# Substitutions in a nanobody directed at a BamE domain protein

The target is an outer membrane protein assembly factor BamE domain-containing protein from Betaproteobacteria.

Target sequence: MRPCTAAATLLATLLLLACSKLTPENYDKLRMGMSYAQVKAILGDPAGCSDLLTVKTCTWGDEKRYISVNFVADQVLLFNSSNLR

Starting nanobody, numbered sequentially along the chain: QLQLVETGGGLVKPGGSLRLSCVVSGFTVSNYAMAWVRQAPGKELEWVSTINQGGGNTYYEDSVRGRFTISTDNAKNTLYLQMSSLKPEDTAVYYCARFRPPSPFSGAFLDPWGQGTQVTVSS

The predicted pose of the binder on its target:
């Protein structure tokens, strides 16, 4: 559930959570106006990004558990999350 | 139902001004980020301007910065684009649209859209 320091004494479910940066704490660090580089410093590399109408939308995680961010002119406009806990 | 209706387009000479209006029903405009997007004949859609939820920040494509102003009137639930110093290259259909919350499953980040209003800048 935390970065790579999660306790290894629990079963495989904790192994699936090890090294995840998709946490409520990291989500709460996101702010409108941040650059892509600033978001990447918090969340690491995204799973993917798309560009449409000069709006860049990047997603960290997968369809069940994610943080997604819209960038306009290299600045965060909107962000959203699902299932971070 | 969600509805956005653009008005205020027309024919104007270069250097002229127009104010576009987007009357919104079905949702409160100040609760969402809103955009103006345009499409010139034979060209791709082009983002023009965005205003964030609450109206505190505005964003403009480089070619319109200093000439166009996006704003809202919350009492009328209406989005505006004040256009001045208009140029022939501003000729396009102008649409207003709402940003959706970002997600991994949608390539479309603007929904709903209006039907558009034509702006023609010509001598």
């Amino acid at each position: 559930m935390r970065p790579c320091t999660a306790a290894a004494t629990l079963l495989a479910t904790l192994l699936l959570l090890a090294c995840s940066k998709l946490t409520p704490e990291n989500y709460d660090k996101l702010r409108m106006g941040m650059s892509y580089a600033q978001v990447k410093a918090i969340l690491g590399d995204p799973a993917g990004c798309s560009d449409l109408l000069t709006v860049k939308t990047c997603t960290w995680g997968d369809e069940k558990r994610y943080i997604s961010v819209n960038f306009v002119a290299d600045q965060v406009l909107l962000f959203n999350s699902s299932n971070l806990r | 139902q969600l509805q956005l209706v653009e008005t205020g387009g027309g024919l104007v000479k270069p250097g002229g001004s127009l104010r576009l209006s987007c009357v919104v029903s079905g949702f409160t405009v100040s609760n969402y980020a809103m955009a103006w997007v345009r499409q010139a004949p034979g060209k791709e859609l082009e983002w023009v301007s965005t205003i964030n939820q609450g109206g505190g920040n505005t964003y403009y494509e480089d070619s319109v910065r200093g000439r166009f102003t996006i704003s809202t009137d919350n009492a009328k639930n209406t989005l505006y684009l004040q256009m001045s110093s208009l140029k022939p290259e501003d000729t396009a259909v102008y649409y207003c649209a709402r940003f959706r919350p970002p997600s991994p499953f949608s390539g479309a980040f603007l929904d709903p859209w209006g039907q558009g209003t034509q702006v023609t800048v010509s001598s």

All structures and outcomes here come from computational prediction, and none has been measured in an experiment.

## Round 1: serine in place of Pro102

Serine in place of Pro102, in the nanobody's CDR3, is predicted to weaken binding greatly. The proline lies against target strand residues Ser68, Val69, Asn70, Leu78, Phe79 and Asn80, and its backbone hydrogen-bonds to Asn80. Serine yields no reliable complex, perhaps because it lacks the ring's shape and rigidity. The starting design remains the baseline, which changes only when a variant comes out ahead.

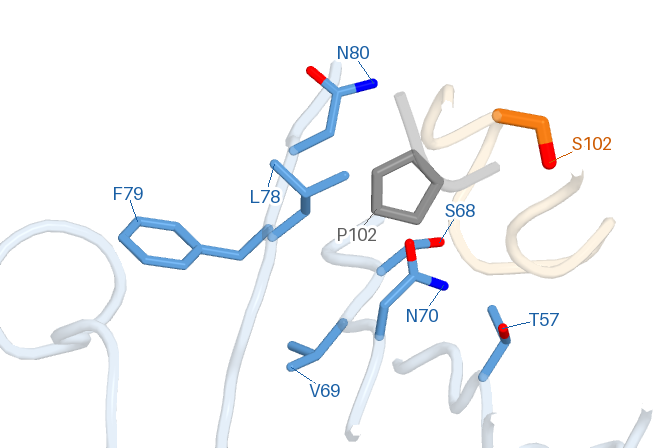
Serine (orange) in place of Pro102 (gray), overlaid on the baseline pose near target Ser68, Leu78 and Asn80 (blue). In every panel, a dashed line is a polar contact in that particular model; the discussion ignores those that don't recur across predictions.

## Round 2: tryptophan in place of Thr50, arginine in place of Pro102

Tryptophan in place of Thr50, with arginine in place of Pro102, comes out behind in the prediction. In CDR2, Thr50 contacts target Leu77. Either bulky replacement could crowd the target's strands, but the pose is uncertain and their effects cannot be separated.

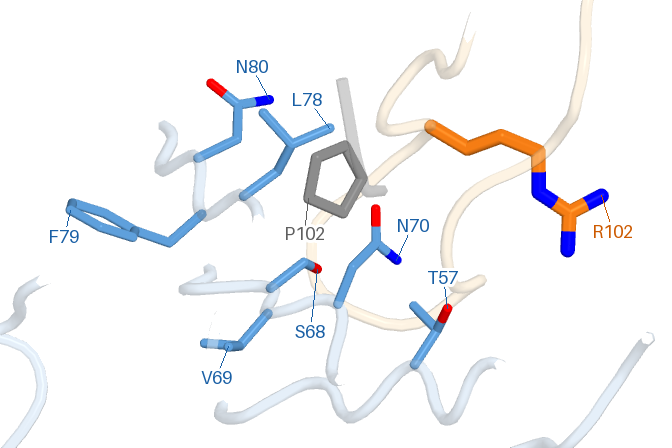
Arginine in place of Pro102, overlaid on the baseline pose near target Asn70 and Asn80.

## Round 3: glutamate in place of Pro104

Glutamate in place of Pro104, in CDR3, is computed to be highly unfavorable. The proline rests on target Thr59 and Tyr66. The variant cannot be placed reliably, but a flexible, charged side chain may suit this patch less than a compact ring.

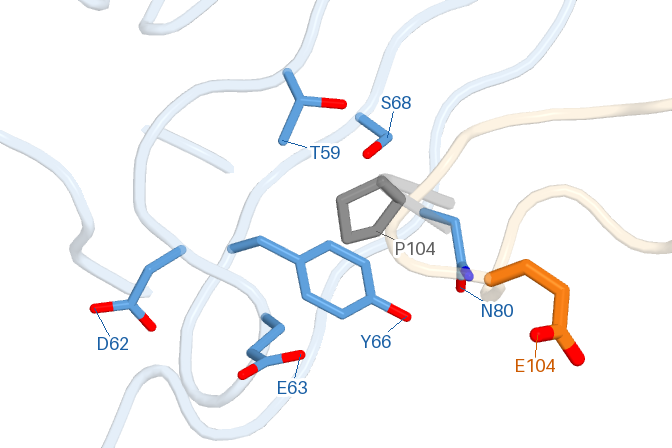
Glutamate in place of Pro104, overlaid on the baseline pose near target Thr59, Glu63 and Tyr66.

## Round 4: tryptophan in place of Phe105

Tryptophan in place of Phe105, in CDR3, is expected to reduce affinity. Phenylalanine leans against Glu63 in a target loop. The larger indole may fit less easily, though its position is uncertain.

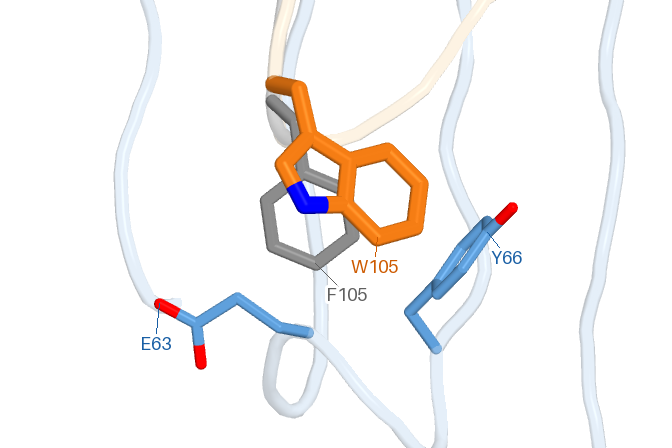
Tryptophan in place of Phe105, beside target Glu63 and Tyr66.

## Round 5: tryptophan in place of Arg100 and Pro104

With tryptophan in place of both Arg100 and Pro104, the nanobody is expected to be a much weaker binder. Arg100 only grazes target Asn70 and Leu78, whereas Pro104 sits against target Thr59 and Tyr66. No dependable pose emerges, and either large ring might distort CDR3.

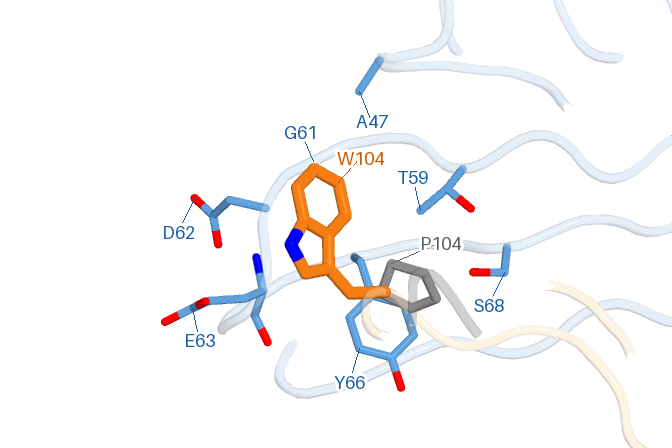
Tryptophan in place of Pro104, near target Thr59, Glu63 and Tyr66.

## Round 6: tryptophan in place of Ser103

Tryptophan in place of Ser103 comes out far behind in the prediction. This serine, between two CDR3 prolines, just brushes target Thr59, Tyr66 and Ser68. Light contact need not mean room for an indole, and the variant has no convincing bound arrangement.

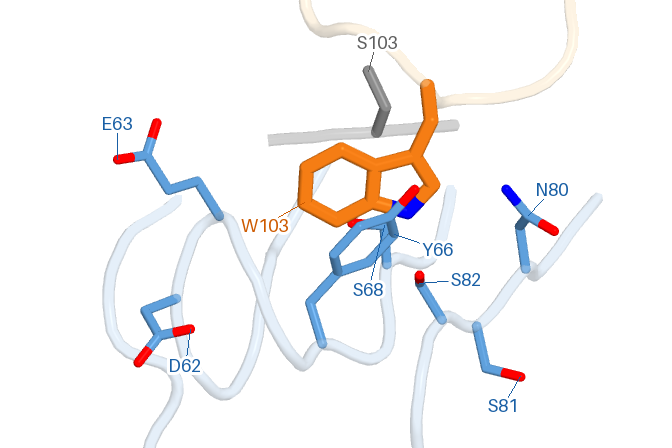
Tryptophan in place of Ser103, overlaid on the baseline pose near target Tyr66 and Ser68.

## Round 7: glutamine in place of Pro102

Glutamine in place of Pro102 is expected to reduce affinity sharply. Its contacts cannot be assigned with confidence, but a long polar chain probably cannot mimic the proline's close fit around target Asn70, Leu78 and Asn80.

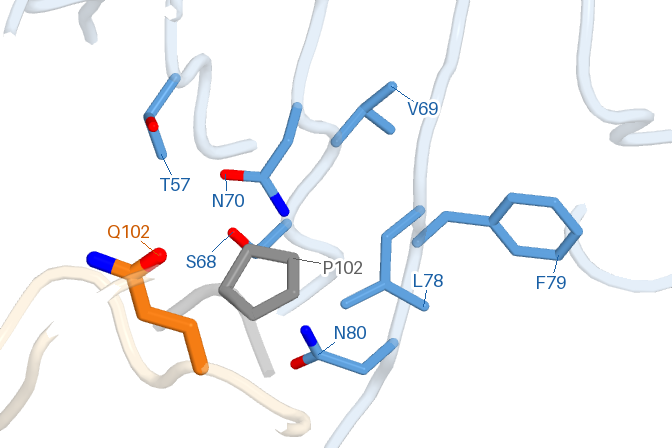
Glutamine in place of Pro102, near target Asn70, Leu78 and Asn80.

## Round 8: tyrosine in place of Phe109

Tyrosine in place of Phe109, in CDR3, is predicted to weaken binding. Phenylalanine meets a hydrophobic patch formed by target Leu52, Leu53 and Val55. The new pose is unreliable, but an added hydroxyl would plausibly be costly to bury there.

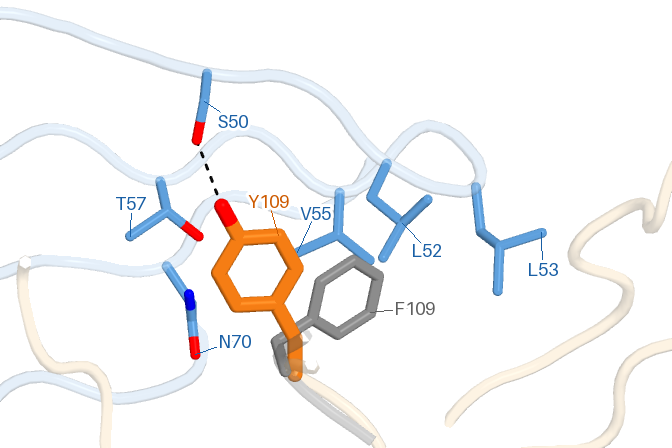
Tyrosine in place of Phe109, beside target Leu52, Leu53 and Val55.

## Round 9: glycine in place of Ser103

Glycine in place of Ser103 leaves predicted binding essentially unchanged. Where serine makes only glancing contact, glycine forms a backbone hydrogen bond to target Ser68. Nanobody Phe99 gains contact with target Val72, and nanobody Phe105 reaches target Ala47 and makes a backbone hydrogen bond to target Thr59. However, the nanobody's Pro102 and Pro104 lose contact with target Val69 and Thr59, respectively. These changes seem to cancel, and serine stays.

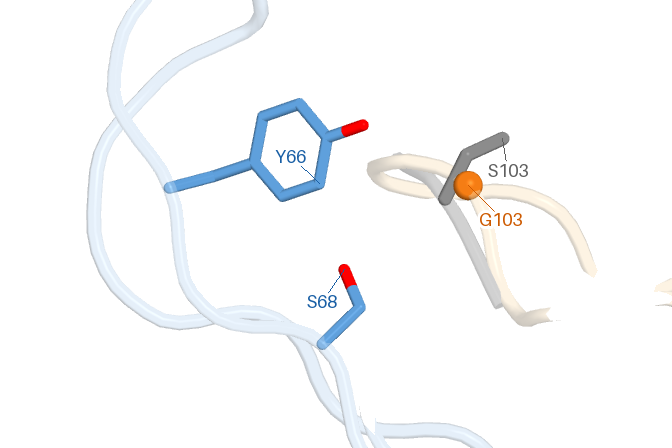
Glycine in place of Ser103, beside target Tyr66 and Ser68.

## Round 10: leucine in place of Phe109

Leucine in place of Phe109 is predicted to strengthen binding and enters the baseline. It touches the same target residues, Leu52, Leu53 and Val55. A smaller, branched side chain may nest among these aliphatic groups better than either aromatic ring.

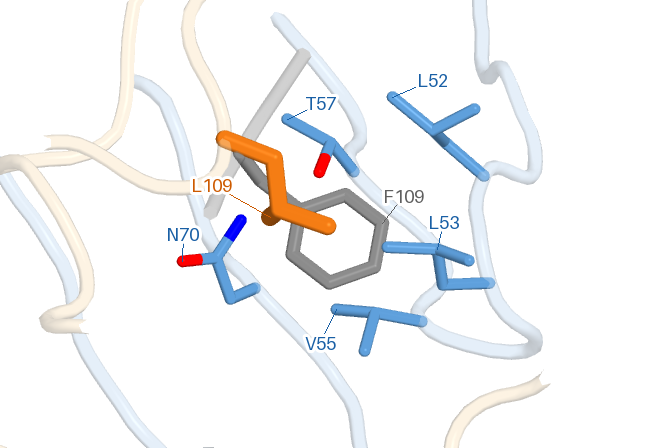
Leucine in place of Phe109, beside target Leu52, Leu53 and Val55.

## Round 11: valine in place of Pro104

Valine in place of Pro104 is computed to be strongly unfavorable. In the new baseline, proline contacts target Thr59, Glu63 and Tyr66, while valine gives no trustworthy pose. Since both nonpolar valine and charged glutamate fall behind, proline's backbone constraint may be what matters.

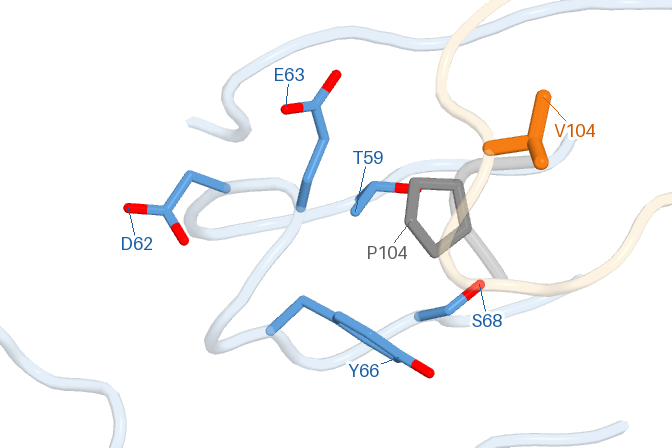
Valine in place of Pro104, near target Thr59, Glu63 and Tyr66.

## Round 12: alanine in place of Pro102

Alanine in place of Pro102 is expected to give a far weaker binder. The complex is poorly defined, but a methyl group presumably covers less of the target's strands around Ser68 and Asn80. Excess bulk alone therefore seems unlikely to explain this position's sensitivity.

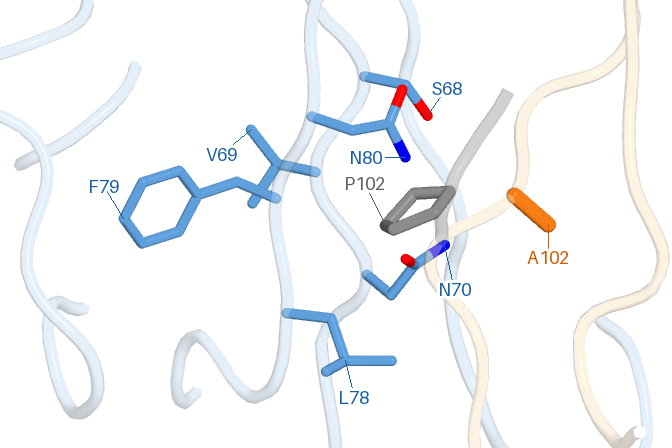
Alanine in place of Pro102, near target Ser68, Leu78 and Asn80.

## Round 13: glycine in place of Pro102

Glycine in place of Pro102 is predicted to weaken binding severely. The proline's packing and its hydrogen bond to target Asn80 disappear, leaving a faint contact with target Tyr66. Nanobody Pro104 now meets target Ser68, and nanobody Phe105 meets target Thr59 and Asp62, while nanobody Leu109 loses target Leu53. This rearrangement suggests that proline holds CDR3 in register.

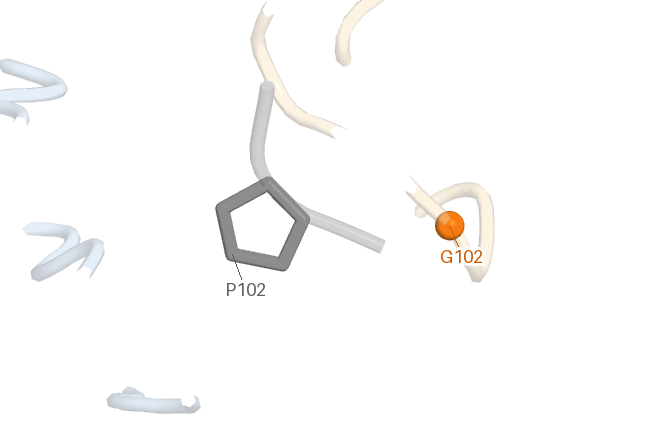
Glycine in place of Pro102, with the baseline nanobody overlaid on the new pose and no target residue near enough to draw.

## Round 14: methionine in place of Phe99

Methionine in place of Phe99, in CDR3, falls far behind in the prediction. The phenyl ring bridges target Val55, Leu77 and Leu78. Methionine is also hydrophobic but yields no reliable complex, so a broad, rigid surface may be needed.

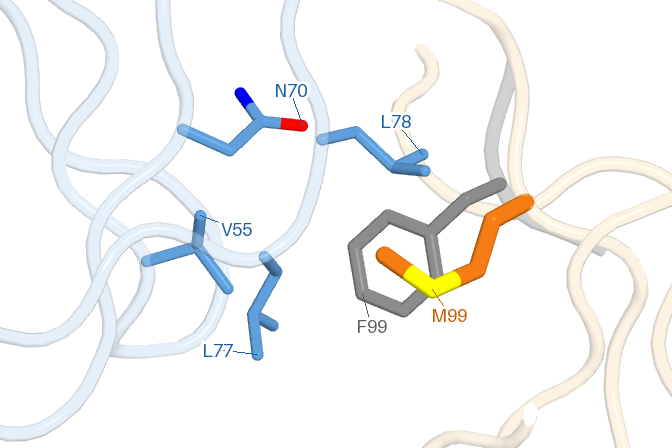
Methionine in place of Phe99, near target Val55, Leu77 and Leu78.

## Round 15: arginine in place of Ala33, asparagine in place of Ser103

Arginine in place of Ala33, with asparagine in place of Ser103, is expected to reduce affinity greatly. In the baseline, CDR1's Ala33 sits against target Leu77 and Leu78, and nanobody Ser103 against target Tyr66. A large charged group beside leucines could be costly, as could crowding in CDR3, but the pose is uncertain and neither substitution is tested alone.

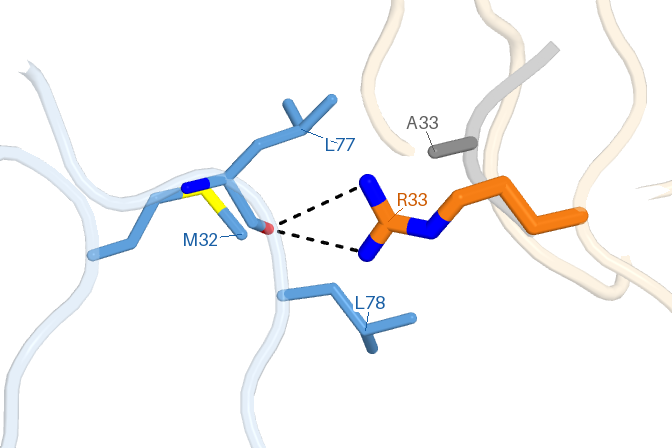
Arginine in place of Ala33, near target Met32, Leu77 and Leu78.

## Round 16: valine in place of Leu110

Valine in place of Leu110, in CDR3, is computed to be unfavorable. Leucine only skims target Leu53, and valine makes no consistent target contact. So small a difference does not readily explain the outcome.

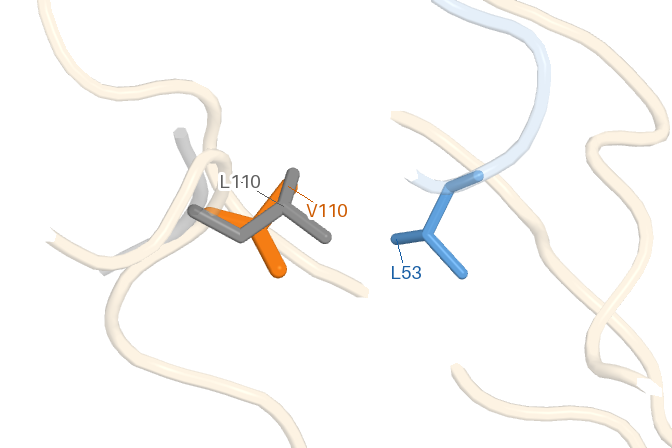
Valine in place of Leu110, near target Leu53.

## Round 17: arginine in place of Asn57, phenylalanine in place of Tyr59

Arginine in place of Asn57, with phenylalanine in place of Tyr59, is expected to enhance affinity, and both CDR2 substitutions join the baseline. Asparagine scarcely reaches target Met32, whereas the longer arginine lies against it and hydrogen-bonds to target Gln75. Phenylalanine keeps tyrosine's contacts with target Val72 and Gln75. The added contacts may contribute, but neither substitution can be credited separately.

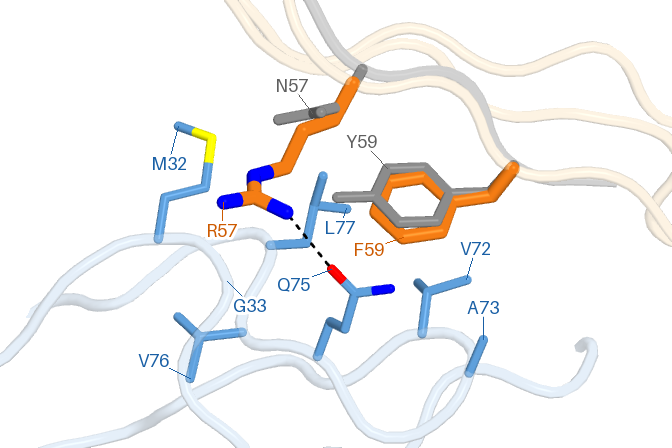
Arginine in place of Asn57 and phenylalanine in place of Tyr59, near target Met32, Val72 and Gln75.

## Round 18: serine in place of Asn52

Serine in place of Asn52, in CDR2, comes out ahead in the prediction and is kept. Both residues contact target Met32, so the contacts leave the gain unexplained, although the smaller serine may fit more comfortably.

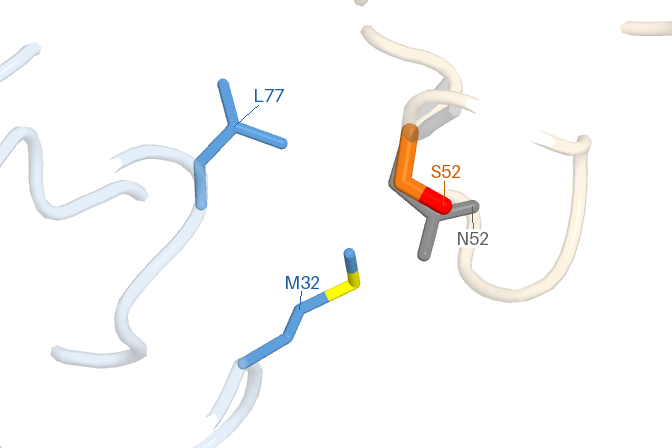
Serine in place of Asn52, near target Met32 and Leu77.

## The final design and what the predictions favor

The best design carries Ser52, Arg57, Phe59 and Leu109. Its interface is modelled with confidence, and it is expected to be a much stronger binder than the starting nanobody.

Final sequence: QLQLVETGGGLVKPGGSLRLSCVVSGFTVSNYAMAWVRQAPGKELEWVSTISQGGGRTFYEDSVRGRFTISTDNAKNTLYLQMSSLKPEDTAVYYCARFRPPSPFSGALLDPWGQGTQVTVSS

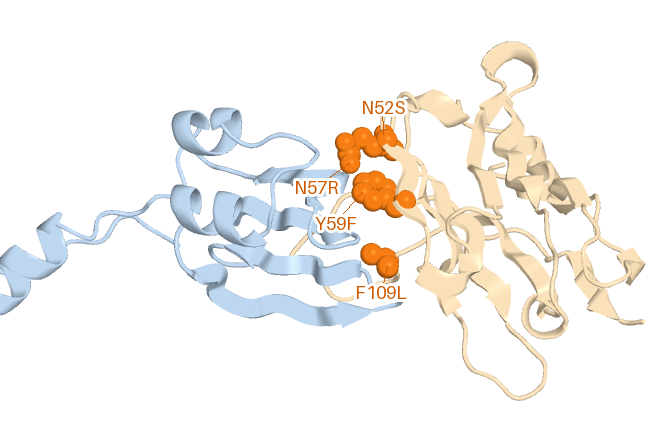
The final complex, with the target pale blue, the nanobody pale orange and the substituted side chains as orange spheres.

The predictions favor a CDR3 that holds Pro102 against the target's strands around Asn80 and Pro104 against target Thr59 and Tyr66. A small residue, serine or glycine, suits the position between them, and phenylalanine is preferred to tryptophan at nanobody position 105.

They also favor close hydrophobic packing. Target Leu77 and Leu78 are covered by the nanobody's aromatic Phe99 and small Ala33, with its Thr50 alongside. The target patch of Leu52, Leu53 and Val55 prefers leucine to an aromatic ring at nanobody position 109, and framework Val37 and Trp47 also meet target Leu53. In CDR2, the preferred combination is a small Ser52, a long, hydrogen-bonding Arg57 and an aromatic Phe59, together facing target Met32, Val72 and Gln75.

The predictions argue against replacing Pro102 or Pro104, placing a bulky ring at position 103, exchanging Phe99 for a flexible chain, or shortening Leu110.